User: Which surface does this 68-residue minibinder cover on its target, an HTH tetR-type domain-containing protein from Rhodobacterales?

Target: MSKPRLSPDDWIFTGFNALAEHGPTALKAEVLARRVGSSKGSFYWHFPDVAGFHRAMMELWEQRAVTDIIDALAPVPTPRDRLRALAQIAQKTPAELDPNQASESAIRAWARAEPLVRQTVDRVDARRLAYLDSLLTEAKVPPTPYSKMIYATLIGLDDLPNSQNLSPNPLCHLIELILAQSPA

Starting binder: GEADLEAIRELREELKRTIREGPAEVKKVAEEGGSEQDVEVAAVEGALAVAEVKRRLPWRIEDYLKRQ

A model of the two together, with the target as the first chain:
């Protein structure tokens, strides 16, 4: 029985894991193919070149990290509850629930050397800050300085060891402190 | 082949399960005394899980059909 062909997402998740473990030098067709027990030919069947693979990685990251999150929060009735839910979702390590989740600190490190990645990170940051600004405004909380305080805390916690074991979660706690400054 | 059809079947079953598990988890959280916020977080997590499965299934089906 032949096994089903790897999906484009299977290759991309392998790429994010390799990036986190070994850095961007691991994002070569031969290395990734060995990692999954496949061939360079199978990789190139999905991706015309490594640059195209990098673009696919960045597109999937932005979709999951921004677009899917915003869409999942849209049914939540109030901007205050969206902020609270966002902080709780960000608290969970995506790797604990989804071992294919990208390490954002590894992506930011990669951006230092790769213009496409830098461009994507800048766009993700802008979209996330704009979303936070909109939630804070709708919640009648000044977006400045609070949107950057929230976002800088998220970035910093992602890069700190053992930050996911903290109780209470610092991002959730920060959200509650901020919301308490402006009564509902 | 047969492996491709089984993979499609497995993903379809995963989608059905994921669609059911979201509301079931929401109900479980409410029954265990969870706050309104706890209930809403469970619902959001369910929606994210469905989005993940929905992305993979159409590709697997299309790939299978192209190889017929």
């Amino acid at each position: 029985m032949s096994k089903p062909r790897l999906s484009p997402d299977d290759w991309i998740f392998t790429g994010f894991n390799a990036l986190a473990e070994h850095g961007p030098t691991a994002l070569k067709a031969e290395v990734l193919a060995r990692r999954v027990g496949s061939s360079k030919g199978s990789f190139y069947w999905h991706f015309p070149d490594v640059a195209g693979f990098h673009r696919a990685m960045m597109e999937l990251w932005e979709q999951r990290a921004v677009t899917d999150i915003i869409d999942a929060l849209a049914p939540v009735p109030t901007p205050r509850d969206r902020l609270r839910a966002l902080a709780q979702i960000a608290q969970k390590t995506p790797a604990e629930l989804d071992p294919n989740q990208a390490s954002e600190s590894a992506i930011r490190a990669w951006a230092r050397a790769e213009p496409l990645v830098r461009q994507t990170v800048d766009r993700v940051d802008a979209r996330r800050l704009a979303y936070l600004d909109s939630l804070l405004t709708e919640a009648k909380v000044p977006p400045t300085p609070y949107s950057k305080m929230i976002y800088a805390t998220l970035i910093g916690l992602d890069d700190l060891p053992n930050s996911q074991n903290l109780s209470p979660n610092p991002l959730c706690h920060l959200i509650e402190l901020i919301l308490a400054q402006s009564p509902a | 082949g047969e492996a491709d059809l089984e993979a499609i079947r497995e993903l379809r079953e995963e989608l059905k399960r994921t669609i059911r598990e979201g509301p079931a988890e929401v109900k479980k959280v409410a029954e265990e005394g969870g706050s309104e916020q706890d209930v809403e977080v469970a619902a959001v997590e369910g929606a994210l899980a469905v989005a993940e499965v929905k992305r993979r299934l159409p590709w697997r089906i299309e790939d299978y059909l192209k190889r017929q």

Reply: It covers a hydrophobic patch around target Ile69, Ala72, Leu73 and Ile89, its charged rim, and a stretch near the target's N-terminus. The binder's second helix makes nearly all the contacts. Both structures and effects are computed rather than measured, with each effect reflecting how a predicted interface is rated. Each mutant is made from and compared with the best design so far, the incumbent.

User: What happens with binder Val44 to Ile?

Reply: Val44, on the second helix, rests against target Ala72, Leu73 and Ile89. Predicted affinity falls sharply, and the mutant has no reliable placement on the target. The patch may have no room for an extra methyl group.

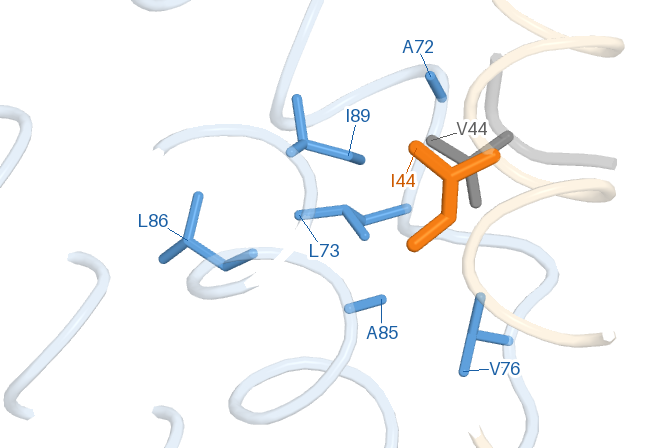
Val44 to Ile is overlaid on the earlier pose near target Ala72, Leu73 and Ile89, with the old side chain gray, the new one orange and target residues blue. Throughout, dashed lines are the polar contacts of just the one model drawn; some don't hold up in repeat predictions, and the text doesn't count them.

User: And Gln37 to Glu?

Reply: Gln37 lies against target Arg84. The result is a large predicted loss, with no dependable pose. An acid might seem to suit an arginine neighbor, so the starting contact does not explain this.

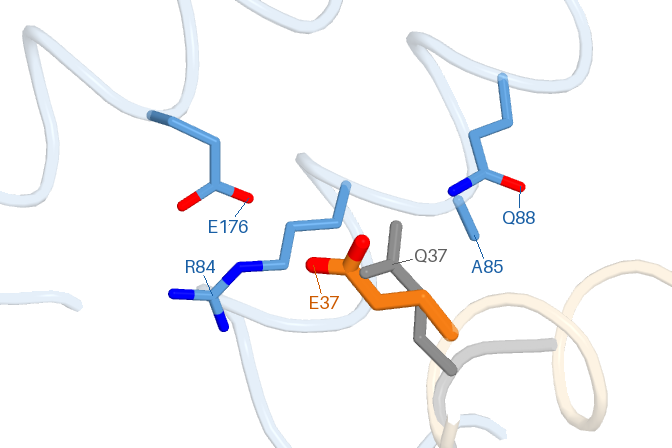
Gln37 to Glu is laid onto the earlier pose beside target Arg84, Gln88 and Glu176.

User: What about Asp38 to Glu?

Reply: Asp38 has no consistent contact with the target. Predicted affinity is essentially unchanged. Glu38 finds no partner either, which probably makes its extra length unimportant, and the mutation is not kept.

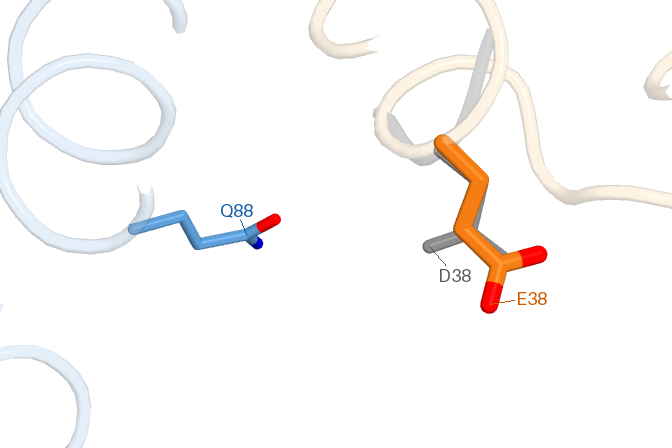
Asp38 to Glu is shown with target Gln88.

User: How does Glu45 to Asn fare?

Reply: Glu45 leans on target Lys92 and forms a salt bridge with it. The calculation strongly disfavors the mutant and cannot place it with confidence. A shorter, neutral side chain presumably gives up an important charge pair.

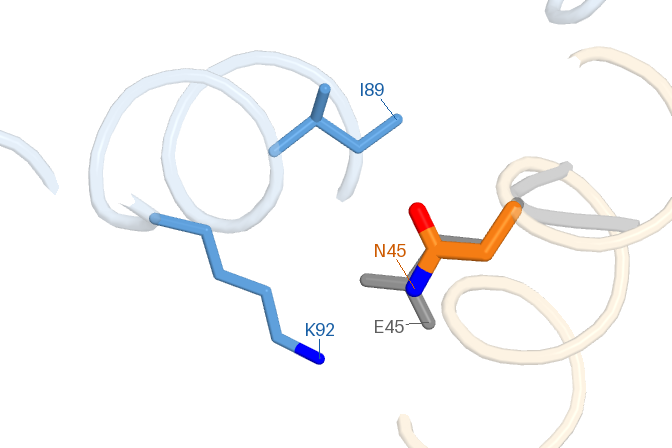
Glu45 to Asn is superimposed on the earlier pose near target Ile89 and Lys92.

User: Suppose Val44 to Leu comes with Glu52 to His?

Reply: Val44 sits in the hydrophobic patch, while Glu52 pairs with target Arg64, close to target Asp68 and Asp98. Predicted affinity drops steeply, and the pose becomes uncertain. Crowding by leucine, loss of the salt bridge, or both could be responsible.

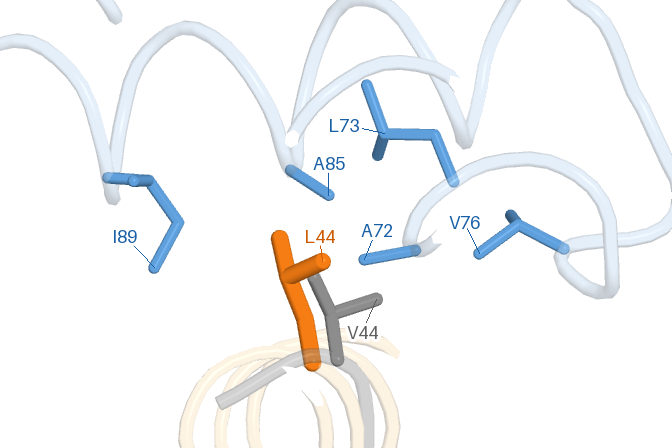
Val44 to Leu appears among target Ala72, Leu73 and Ile89.

User: What of Asp4 to Met with Arg67 to Asp?

Reply: Asp4, on the first helix, only grazes target Pro4 and Arg5, and binder Arg67 lies near the like charge of that same arginine. There is a large predicted loss. No trustworthy pose emerges, and these modest starting contacts do not say why.

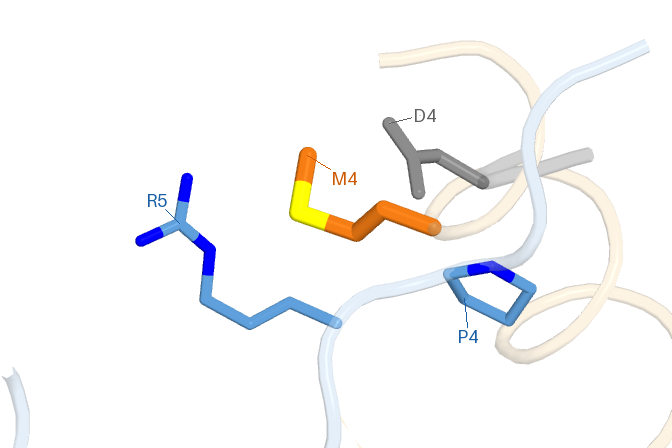
Asp4 to Met is overlaid on the earlier pose beside target Pro4 and Arg5.

User: And Arg60 to Met?

Reply: Arg60 hydrogen-bonds to the backbone of target Arg5. Predicted affinity holds about level, so the incumbent stays. Met60 makes no lasting contact, and binder Trp59 loses touch with target Leu6, suggesting that neither interaction contributes much in this design.

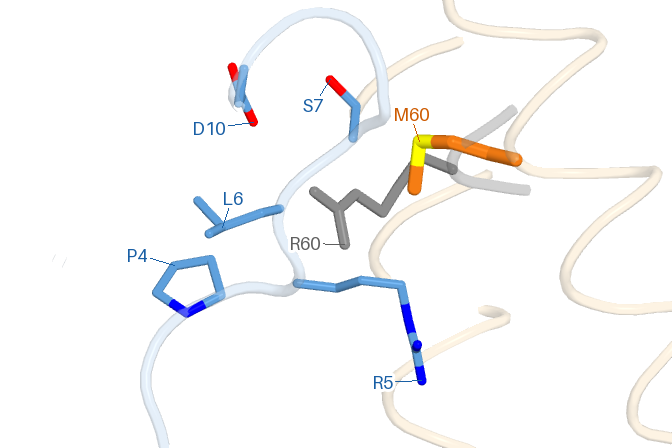
Arg60 to Met is shown with target Arg5, Leu6, Ser7 and Asp10.

User: What does Leu48 to Lys do alongside Arg67 to Asn?

Reply: Leu48 nestles against target Asp68, Ile69 and Ala72, and Arg67 is near target Arg5. This mutant is heavily disfavored and lacks a convincing pose. Burying a charge at the hydrophobic patch is a plausible cause, though the change at position 67 cannot be cleared.

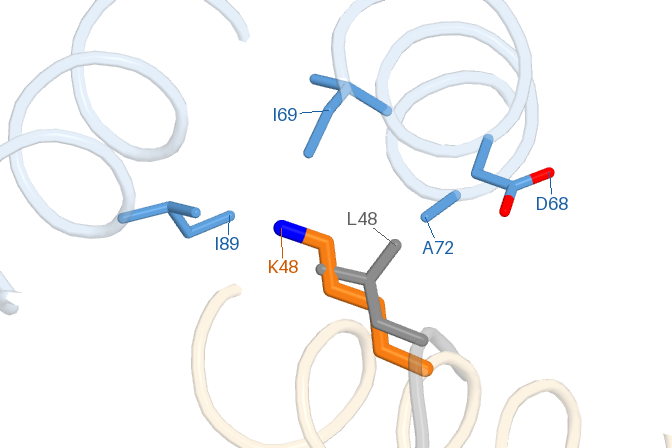
Leu48 to Lys is laid onto the earlier pose among target Asp68, Ile69, Ala72 and Ile89.

User: How about Ala51 to Arg with Asp63 to Glu?

Reply: Ala51 just brushes target Asp68, as Asp63 does target Arg5 and Trp45. The calculation has no real preference, and the starting design remains the incumbent. Arg51 does form salt bridges with target Asp68 and Asp71, and Glu63 with target Arg5. Such pairs may only repay the cost of shedding water and ordering long side chains.

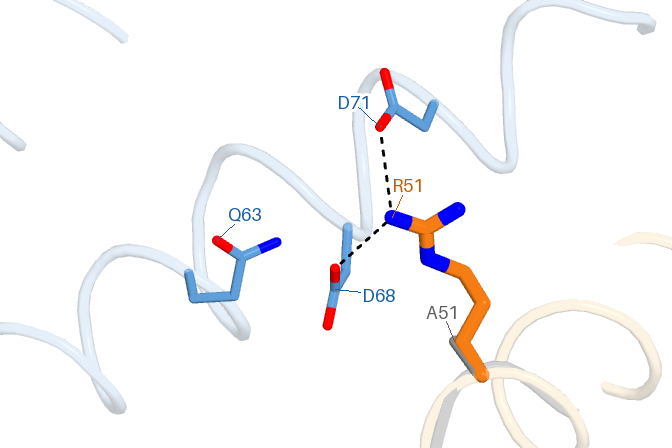
Ala51 to Arg appears with target Gln63, Asp68 and Asp71.

User: What happens with Glu52 to Asp?

Reply: Glu52 presses against target Arg64 in a salt bridge, but also approaches the target's acidic Asp68 and Asp98. Predicted affinity rises, and this mutant becomes the incumbent. Asp52 keeps the bridge and stays near Asp68, but is no longer close to Asp98 in this model. The shorter acid may retain the attraction with less repulsion.

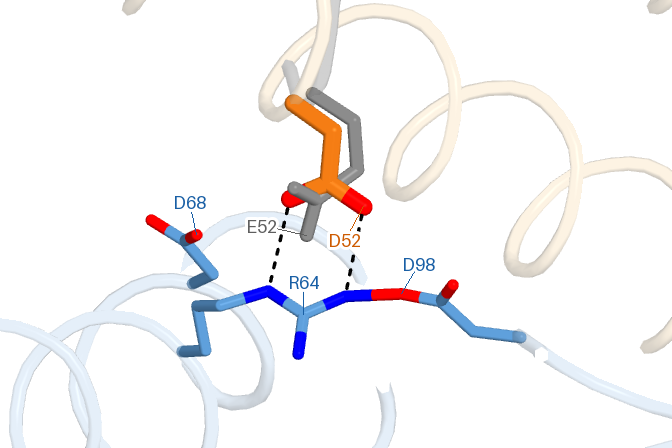
Glu52 to Asp is shown with target Arg64, Asp68 and Asp98.

User: And Glu40 to Met with Val41 to Pro?

Reply: In the incumbent, Glu40 touches target Val76, and Val41 rests on target Ala85 and Gln88. The predicted loss is large, with no reliable pose. Proline probably disturbs the binding helix because it cannot donate a backbone hydrogen bond, although methionine's effect is not separated out.

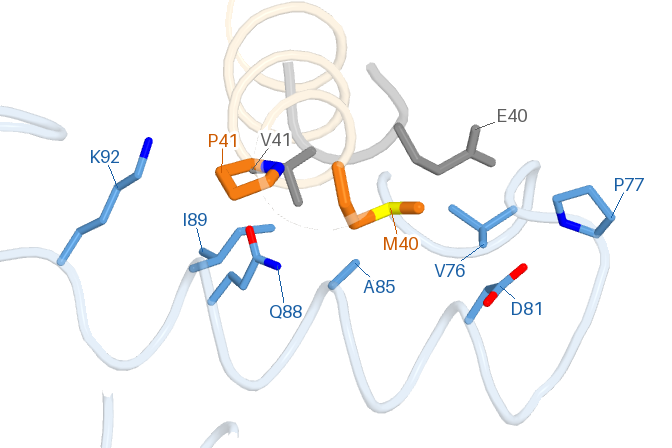
Glu40 to Met and Val41 to Pro are overlaid on the earlier pose near target Val76, Asp81, Ala85 and Gln88.

User: What about Ala47 to Arg with Trp59 to Leu?

Reply: Ala47 contacts target Ala72, while Trp59 spreads over target Arg5 through Pro8 and His46. The calculation favors the pair, and both are carried forward. Arg47 lies along target Ala72 and Pro75 and hydrogen-bonds to the Ala72 backbone. Leu59 merely skims target Asp9.

Elsewhere, binder Asp4 gains a hydrogen bond to the backbone of target Arg5, binder Arg60 meets target Ser7, and binder Asp63 trades a salt bridge with target Arg5 for a hydrogen bond to target Trp45. The gain could come from arginine reaching backbone near the end of a target helix, from resettling around the smaller leucine, or both.

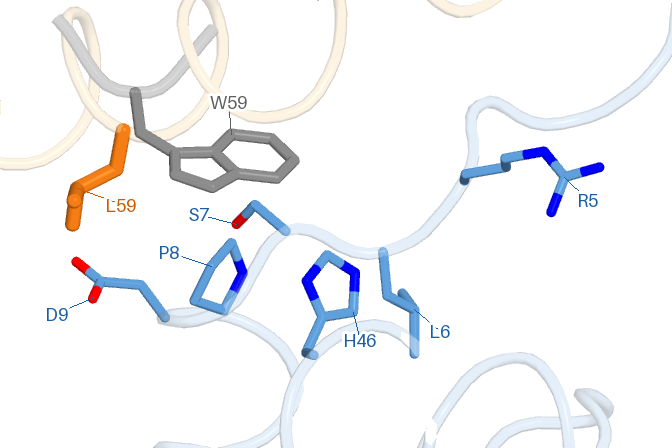
Trp59 to Leu appears with target Arg5 through Asp9 and His46.

User: How does Pro23 to Lys fare?

Reply: Pro23, in the first helix, lies away from the interface. Predicted affinity hardly moves, and the incumbent stands. Lys23 is also out of contact, which likely accounts for this. Binder Asp4 and Asp63 lose their new hydrogen bonds, so those appear to matter little.

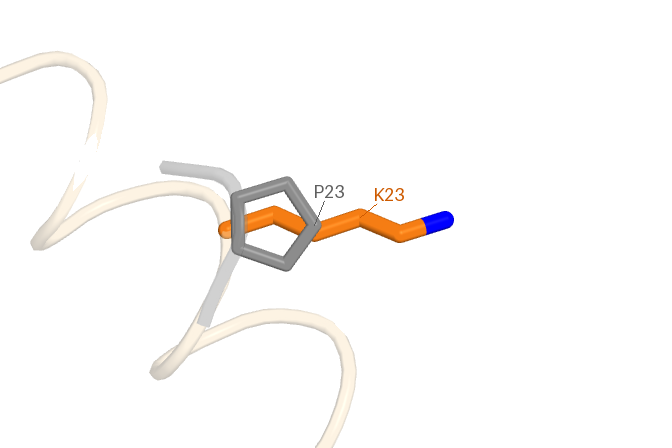
Pro23 to Lys is shown with no target residue near enough to draw.

User: Suppose Gln37 to Arg comes with Arg56 to Phe?

Reply: Gln37 lies against target Arg84, and Arg56 against target Asp9. Predicted affinity falls a long way. Arg37 bridges to target Glu176 but brings positive charge beside Arg84. Phe56 contacts target Asp9 and Phe13, and the binder's first helix loses contacts with target Pro4 and Arg5. Repulsion at position 37, or removal of a positive charge beside Asp9, may outweigh the new interactions.

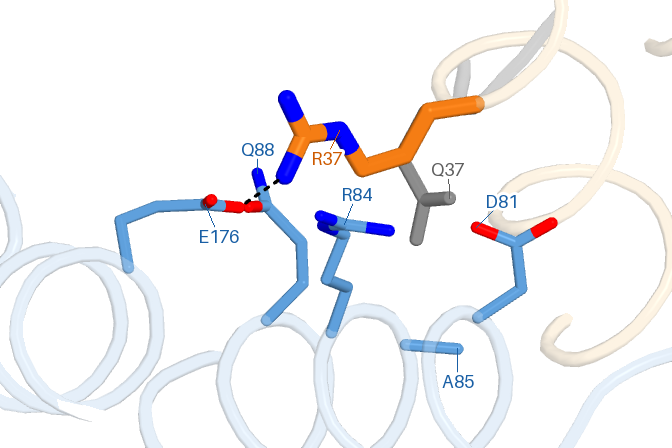
Gln37 to Arg is shown with target Asp81, Arg84 and Glu176.

User: What of Glu40 to Ile with Arg55 to Asp?

Reply: Glu40 now only grazes target Val76 and Pro77. Arg55 bridges to target Asp9 and rests on target Leu60, near the like charge of target Arg64. The result is a predicted gain, making this the incumbent.

Ile40 settles against target Val76 and Asp81. Asp55 keeps the Leu60 contact, though it lies near target Asp68. Binder Arg56 takes over the bridge to Asp9 and touches target Phe13, and binder Ala51 meets Asp68, while the first helix gives up some contacts. Better hydrophobic packing and less repulsion from Arg64 are both plausible, but neither mutation is tested alone.

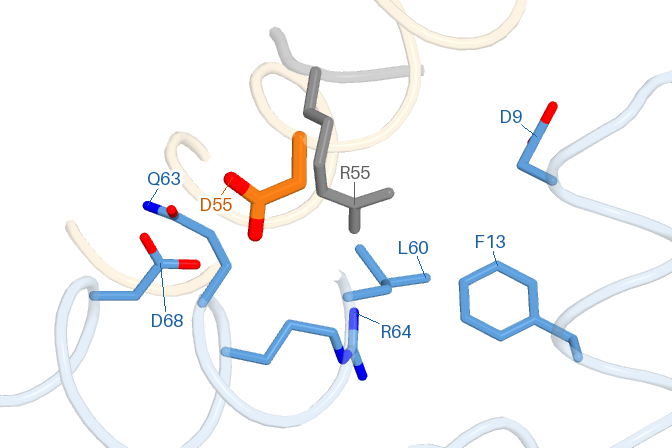
Arg55 to Asp appears with target Asp9, Leu60, Arg64 and Asp68.

User: And Leu59 to Tyr with Arg60 to Lys?

Reply: Leu59 rests on target Asp9. Arg60 hydrogen-bonds to target Ser7 and bridges to target Asp9 and Asp10. Predicted affinity falls, so neither is kept. Tyr59 reaches target Pro8, Asp9 and Ile12, and Lys60 preserves the polar pairings. However, binder Arg56 loses its bridge to Asp9, and contacts shift around target Trp45 and His46. The larger ring may displace its neighbors, though lysine could share the responsibility.

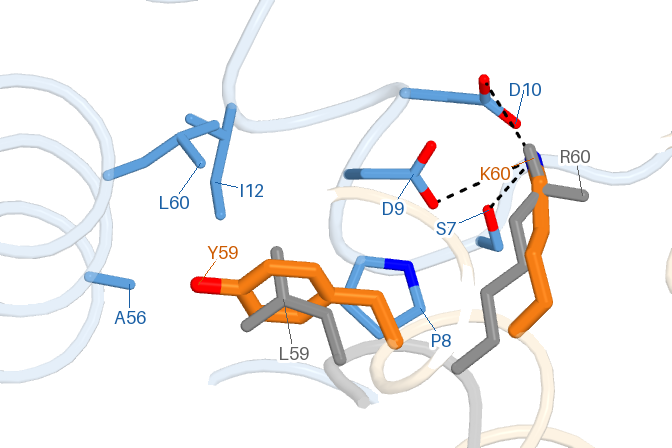
Leu59 to Tyr and Arg60 to Lys are shown with target Ser7, Pro8, Asp9, Asp10 and Ile12.

User: What does Leu48 to Phe do?

Reply: Leu48 fits among target Asp68, Ile69, Ala72 and Ile89. The calculation strongly disfavors the mutation and leaves the pose unresolved. Phenylalanine is also hydrophobic, so the likely trouble is the size and rigidity of its ring.

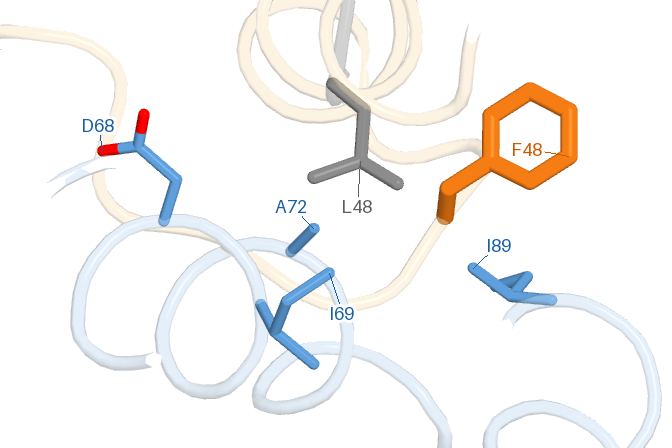
Leu48 to Phe is superimposed on the earlier pose among target Asp68, Ile69, Ala72 and Ile89.

User: How about Ala51 to Pro with Leu59 to Ala?

Reply: Ala51 touches target Asp68, and Leu59 touches target Asp9. A large predicted loss follows, without a dependable pose. Proline in the middle of the binding helix probably distorts it, and trimming the leucine may also remove useful packing.

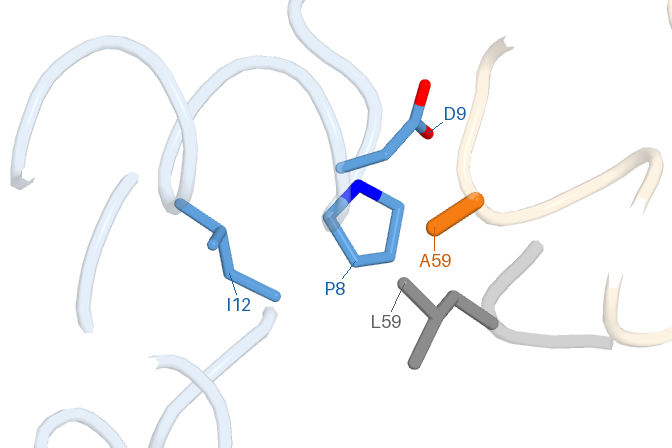
Leu59 to Ala is laid onto the earlier pose near target Pro8, Asp9 and Ile12.

User: Which design comes out best overall?

Reply: It carries Glu40 to Ile, Ala47 to Arg, Glu52 to Asp, Arg55 to Asp and Trp59 to Leu. Its predicted affinity is far above that of the start, and its interface is modelled with confidence.

Final binder: GEADLEAIRELREELKRTIREGPAEVKKVAEEGGSEQDVIVAAVEGRLAVADVKDRLPLRIEDYLKRQ

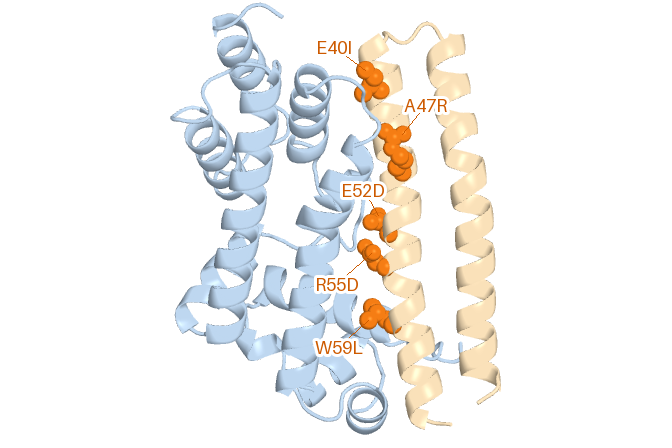
The whole final complex shows the target in pale blue and the binder in pale orange, with side chains that differ from the start as orange spheres.

User: So what does this target want from a binder?

Reply: The predictions favor an unbroken helix with closely fitted aliphatic side chains: Val41 on target Ala85 and Gln88, and Val44 and Leu48 on the patch around target Ala72 and Ile89. Ile40 and Arg47, each favored as part of a pair, extend that surface to target Val76 and Pro75.

Around this core, they favor matched charges: Glu45 for target Lys92, a short acid at position 52 for target Arg64, Arg56 for target Asp9, and Arg60 for target Asp9 and Asp10. Asp52 is near target Asp98 again in the final model, so the reason for its advantage remains uncertain. Asp55 and Leu59 suit this arrangement, though neither is assessed alone.

The calculations argue against enlarging Val44 or Leu48, replacing Glu45 with Asn, and charging Gln37. Less directly, they discourage proline in the binding helix. Extra salt bridges or a broader aromatic contact do not by themselves ensure a predicted gain.